The target is the sensor of an ECF-type sigma factor from Salinimicrobium.

Target sequence: MKKLIFLFLLLLGSMTSQAQDRDEHREKIKALKTAHITEGLDLTTKEAEQFWPIYNEFQEKRRDLYRRERADIENLECMSEDEATGKLNEYVEIEKQDFLLKKQYYRDLRQIFSAKKIMQLKQLEDEFNRKLMREYRSRRENSQK

Starting minibinder sequence: GPEDVTDEDIEEMALKLLFLYQLYFAYEDKGDEEKVKETKQKIEANMEYVEKNLSEEQQAELMDAMNRNGKGFEVSLLFAAYL

Every structure and outcome here is computed by a structure prediction model, and no binding has been measured.

The first step is E28D, and by the model's reckoning the variant is a weaker binder than the starting design, which remains the baseline. Binder Glu28, in helix 1, rests against target Arg22 and forms salt bridges with it and Arg26. With aspartate, the model cannot place the binder confidently. The charge is the same, so the shorter reach may be responsible.

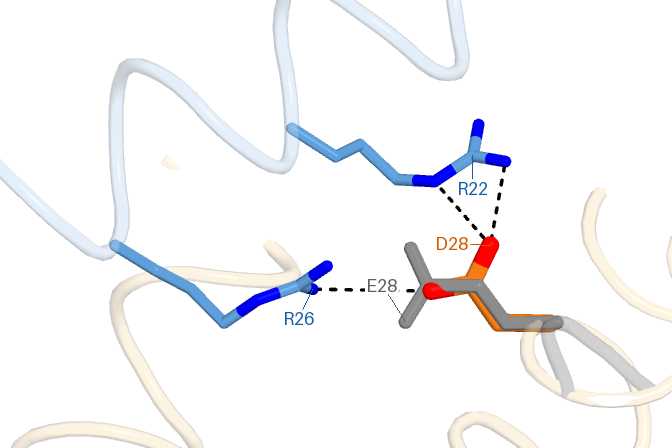
E28D near target Arg22 and Arg26, with the old side chain gray, the new one orange and target residues blue. Throughout, dashed lines are the polar contacts of just the one model drawn; the text counts only contacts that most of the models share.

Binding-wise, the F79E variant is predicted to be severely impaired. Binder Phe79, in helix 4, lies against target Leu132, Met133 and Tyr136, while glutamate yields no reliable complex. Burying a carboxylate on this largely nonpolar patch is probably costly.

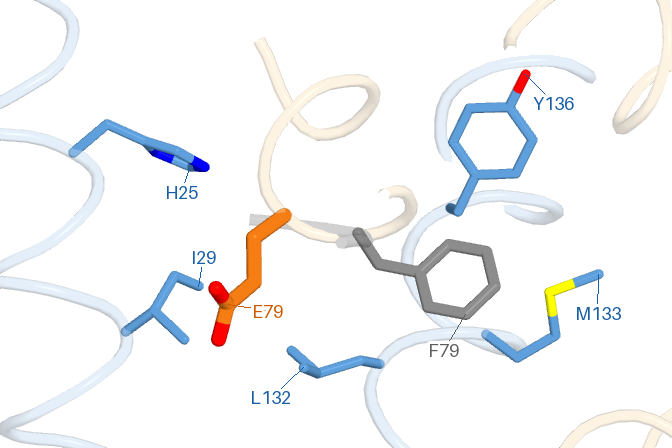
F79E with target His25, Ile29, Leu132, Met133 and Tyr136.

For F19Y, A26L, E28T and F79W together, the computed call is far worse. In the baseline, binder Phe19 touches target Ile73, Ala26 touches target Arg70, Glu28 pairs with arginines and Phe79 covers the nonpolar patch. The variant's placement is too uncertain to give contacts, and no single replacement can be blamed.

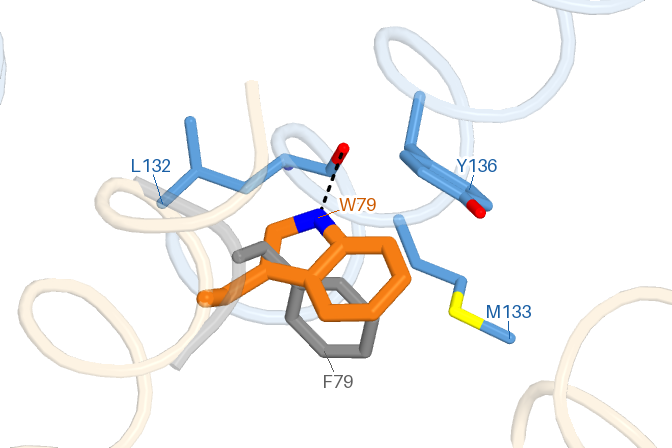
F79W beside target Leu132, Met133 and Tyr136.

The model rates F25A a much stronger binder, and it becomes the baseline. Both the old and new helix 1 side chains touch target Arg70. Elsewhere, binder Tyr27 gains a hydrogen bond to target Glu74 and binder Glu48 meets target Arg140, although binder Glu28 nears the like-charged target Asp23. The ring may have hindered seating, but these contacts hardly explain so large a gain.

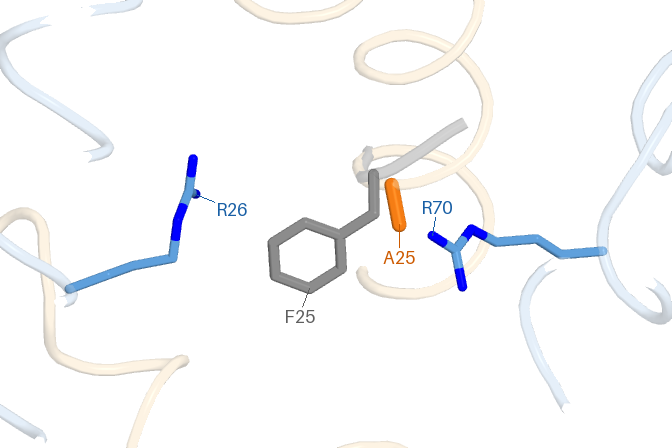
F25A with target Arg26 and Arg70.

With F73D, predicted binding is improved, and the replacement is kept. In the baseline, binder loop residue Phe73 has no stable partner, whereas aspartate forms a salt bridge with target Arg63. Binder Asn67 also gains hydrogen bonds to target Asn129 and the Asp126 backbone, while the bond from binder Tyr27 disappears. A polar side chain plausibly suits this loop better than an idle ring.

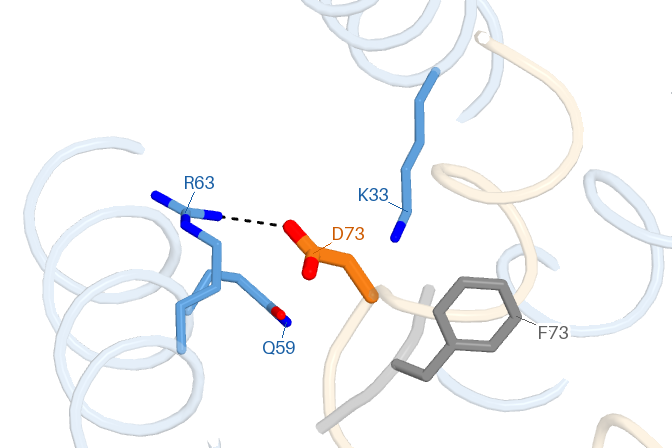
F73D near target Lys33, Gln59 and Arg63, with the old binder overlaid on the new pose.

For E51L, L54Y, M63V and Y82L, the model's call is better, and all four enter the baseline. Binder Glu51, in helix 2, sat close to target Glu141. Leucine removes that like-charge pairing, stays against target Arg137 and Arg140, and adds Tyr136. Binder position 54 makes no lasting contact either way, position 63 keeps target Asn129, Arg130 and Met133, and position 82 keeps target Tyr136. Leu51 offers a tempting explanation, but its effect is not isolated.

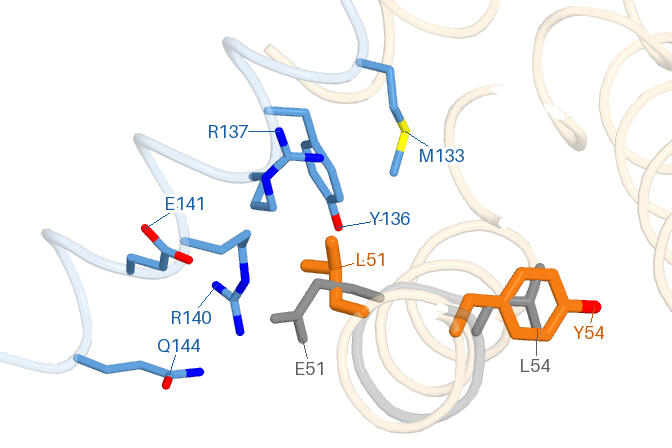
E51L and L54Y with target Tyr136, Arg137, Arg140 and Glu141.

By the model's reckoning, D73E binds about as well as the baseline, so binder Asp73 stays. Glutamate preserves the salt bridge to target Arg63 and also touches Gln59. The loop apparently accommodates either length of acid.

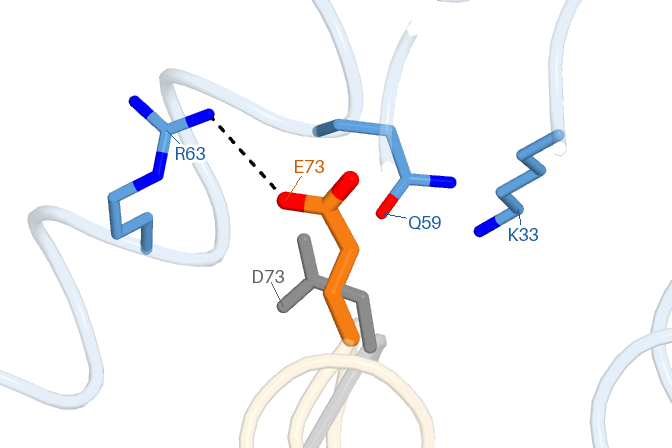
D73E with target Lys33, Gln59 and Arg63.

With D29K, D64V, V75D and A80I, modelled binding is greatly impaired. Binder Asp29 paired with target Arg67 and Arg70, and lysine instead puts positive charge beside Arg67. Binder Val64 gives up the salt bridge to target Arg130, binder Asp75 loses target Asn129, and binder Ile80 meets target Tyr136 in place of Arg26 and Ile29. That change of partners suggests the binder has shifted.

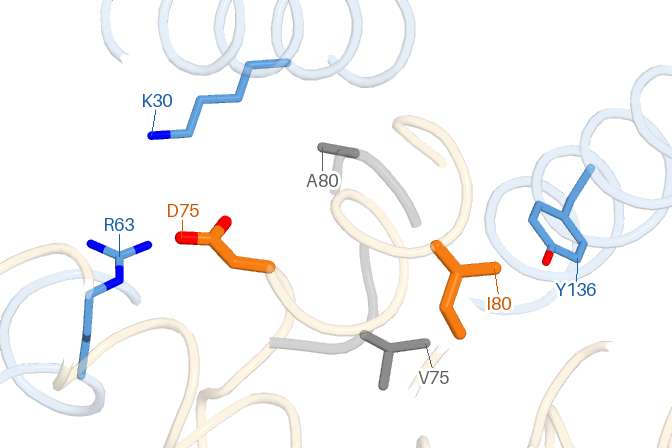
A80I and V75D with target Lys30, Arg63 and Tyr136, the old binder overlaid on the new pose.

For A25F, M47F, E56D and A80S, the predicted call is worse. The restored binder Phe25 touches target Arg26 as well as Arg70, and binder Ser80 trades target Ile29 for His25. Binder Phe47 keeps target Met133 and Tyr136, while binder Asp56 keeps the salt bridge to target Arg137 but loses the packing. Undoing F25A may contribute, though this step cannot separate the effects.

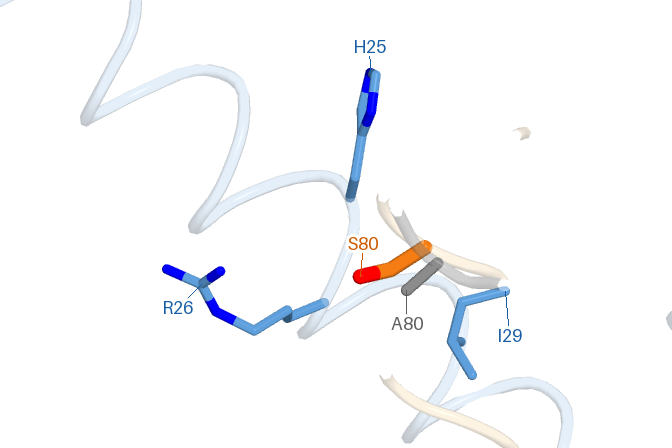
A80S beside target His25, Arg26 and Ile29.

A80L is expected to give a much weaker binder than the baseline. Leucine touches target Arg26 and Ile29, just as alanine does, but its helix 4 neighbours suffer: binder Leu77 loses target Arg26, and binder Phe79 loses target Tyr136. The likely lesson is that extra bulk at a tight spot can prop a helix away from its partners.

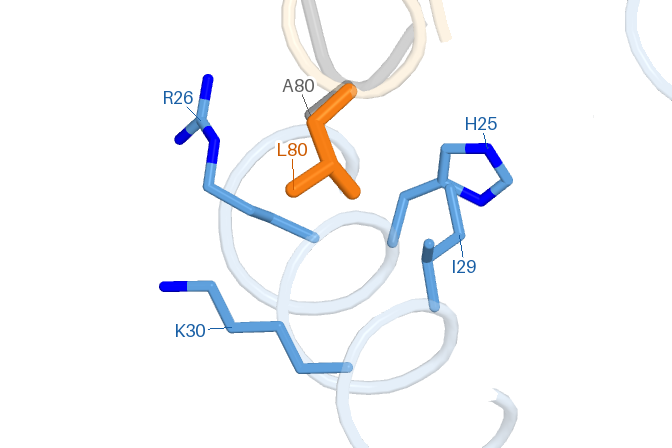
A80L with target His25, Arg26, Ile29 and Lys30.

Binding-wise, the variant with L23T, D73Q, F79I and A80G is predicted to be essentially unchanged, and the baseline stands. Binder Thr23 loses target Ile73, and binder Ile79 keeps target Leu132 and Met133 but not Tyr136. Binder Gly80 exchanges alanine's packing for a backbone hydrogen bond with target His25. Binder Gln73 touches target Gln59 without the Arg63 salt bridge, so that bridge may be dispensable, unless another replacement compensates.

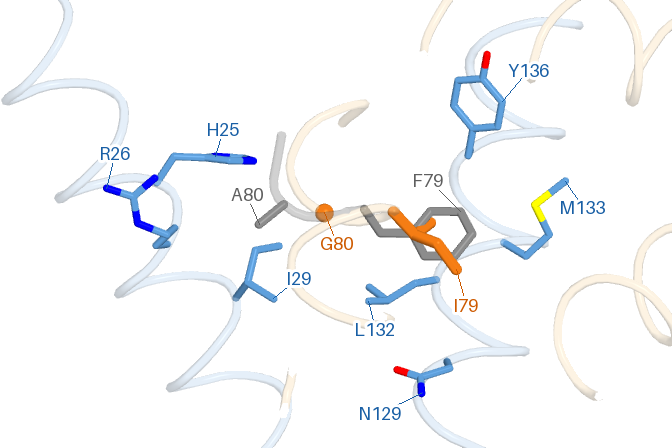
F79I and A80G with target His25, Ile29, Leu132, Met133 and Tyr136.

For F79H, the computed call is no real difference, and binder Phe79 stays. Histidine retains target Leu132 and Met133 but loses Tyr136, which now hydrogen-bonds to binder Glu48. A flat, mostly uncharged ring seems an adequate substitute here.

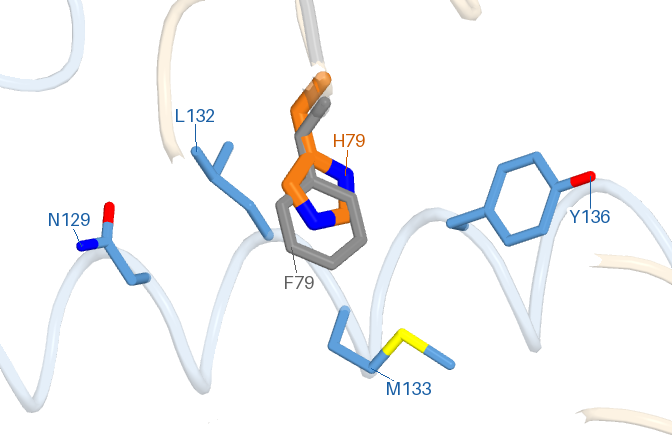
F79H with target Asn129, Leu132, Met133 and Tyr136.

Together, E33R, E48I, E56G and L77F make a weaker binder in the model's estimate. The binder's glutamates at 33, 48 and 56 formed salt bridges with target Arg22, Arg140 and Arg137 respectively, and all are lost. Binder Phe77 keeps target Arg26 and adds target Lys30. Removing acids that face an arginine-rich surface is a plausible cause.

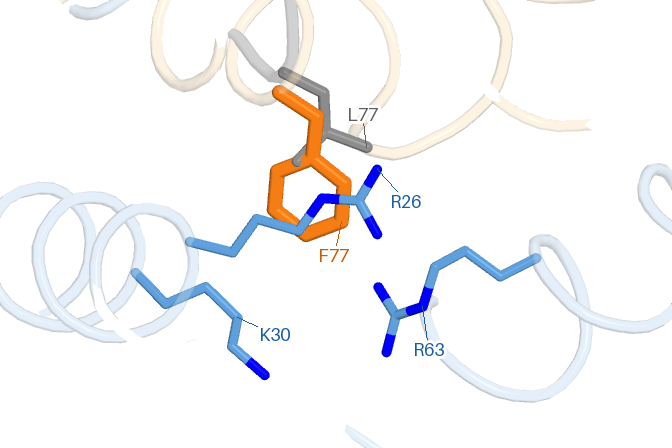
L77F with target Arg26, Lys30 and Arg63.

With F79R, predicted binding is impaired. Where phenylalanine covered target Leu132, Met133 and Tyr136, arginine only grazes Ile29 and Leu132, and binder Leu83 loses its packing against target Glu135 and Arg139. Taken with F79E, this suggests that the patch disfavors charge of either sign.

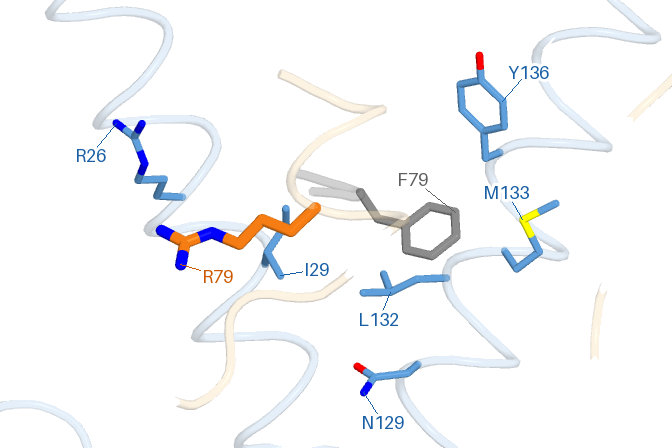
F79R with target Ile29, Leu132, Met133 and Tyr136.

For K30R, the model's call is no appreciable difference, so the binder keeps lysine. Either side chain forms a salt bridge from helix 1 to target Glu74, which suggests that the shape of the positive group matters little.

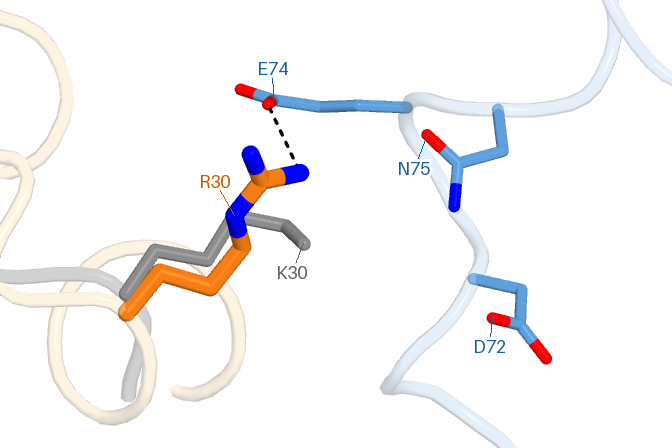
K30R beside target Asp72, Glu74 and Asn75.

By the model's reckoning, L83I is about as good a binder as the baseline, and it is not adopted. The binder's terminal residue still touches target Glu135, Tyr136 and Arg139 and keeps its backbone hydrogen bond to Arg139. An added contact with target Leu132 brings no evident benefit.

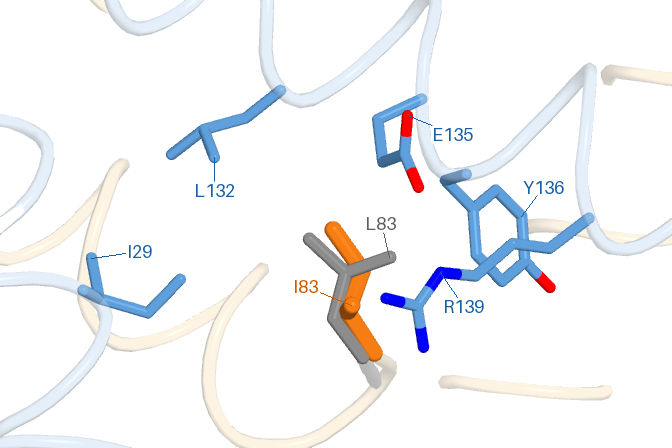
L83I with target Leu132, Glu135, Tyr136 and Arg139.

With A26R, D29P, F79I and A80E, computed binding is impaired. The binder's new Arg26 pairs with target Asp72, but binder Pro29 forfeits the salt bridges to target Arg67 and Arg70. Binder Ile79 loses target Tyr136, and binder Glu80 sits against target Arg26 and Ile29. Other helix 1 contacts also vanish, consistent with distortion by proline, although crowding at position 80 could contribute too.

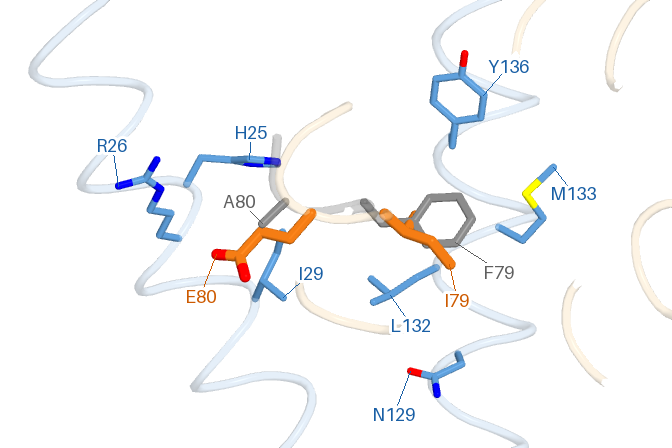
F79I and A80E with target Arg26, Ile29, Leu132, Met133 and Tyr136.

For A26E, M47F, Q59A and V63M, the predicted call is worse. Binder Glu26 gains a salt bridge to target Arg70, and binder positions 47 and 63 keep their partners. However, target Arg137 loses both its hydrogen bond with binder Gln59 and its salt bridge with binder Glu56. Those losses may outweigh the new pairing.

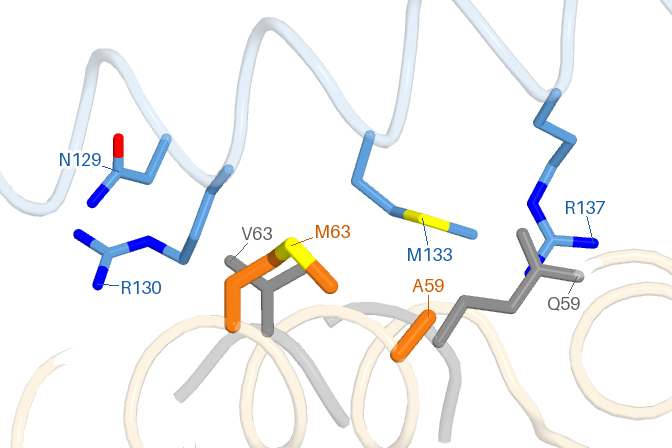
V63M and Q59A with target Asn129, Arg130, Met133 and Arg137.

N67S is modelled to bind about as well as the baseline, which is retained. In binder helix 3, serine keeps the hydrogen bond to target Asn129 but loses asparagine's contacts with target Asp126, which therefore appear to be optional.

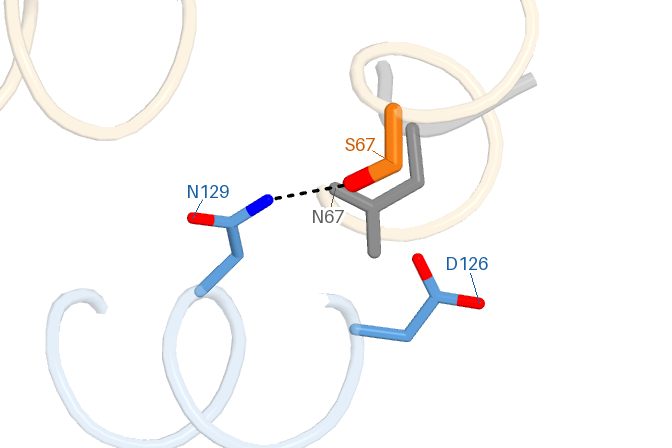
N67S beside target Asp126 and Asn129.

The best design overall carries F25A, E51L, L54Y, M63V, F73D and Y82L. It is predicted to bind far better than the start, with a confidently modelled interface.

Final sequence: GPEDVTDEDIEEMALKLLFLYQLYAAYEDKGDEEKVKETKQKIEANMEYVLKNYSEEQQAELVDAMNRNGKGDEVSLLFAALL

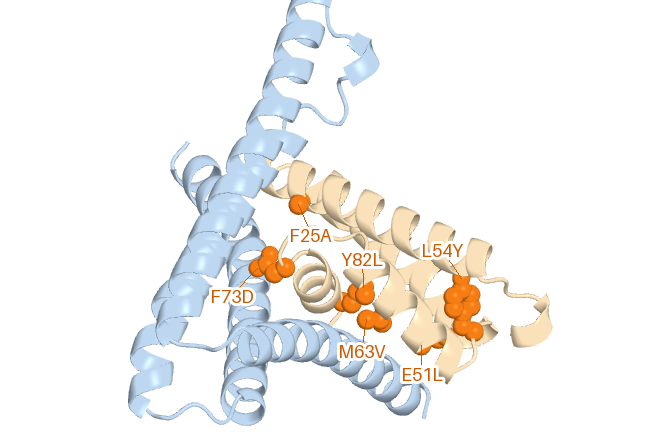
The final complex, with the target pale blue, the binder pale orange and side chains that differ from the start as orange spheres.

The predictions favor a binder that meets this target's arginines with acids. Binder Glu28 and Glu33 face target Arg22, with Glu28 also reaching target Arg26, and binder Asp29 faces target Arg67 and Arg70. Binder Glu48, Glu56 and Asp64 pair with target Arg140, Arg137 and Arg130 respectively. Binder position 73, near target Arg63, suits either acid and perhaps a neutral polar residue. Positive charge fits where the target is acidic, as with binder Lys30 at target Glu74 and binder Lys71 at target Glu95.

They also favor uncharged cover over target Leu132, Met133 and Tyr136. Phenylalanine or histidine at binder position 79 supplies it, alongside binder Met47, Leu51, Val63, Leu82 and Leu83. Small side chains are preferred at binder position 25, against target Arg70, and at position 80, against target Arg26 and Ile29.

The clearest things to avoid in the binder, according to the model, are charge at 79, bulk at 25 or 80, and a shortened acid at 28. Removing or reversing the acids that face arginines also looks unfavorable, though that evidence comes only from combined replacements.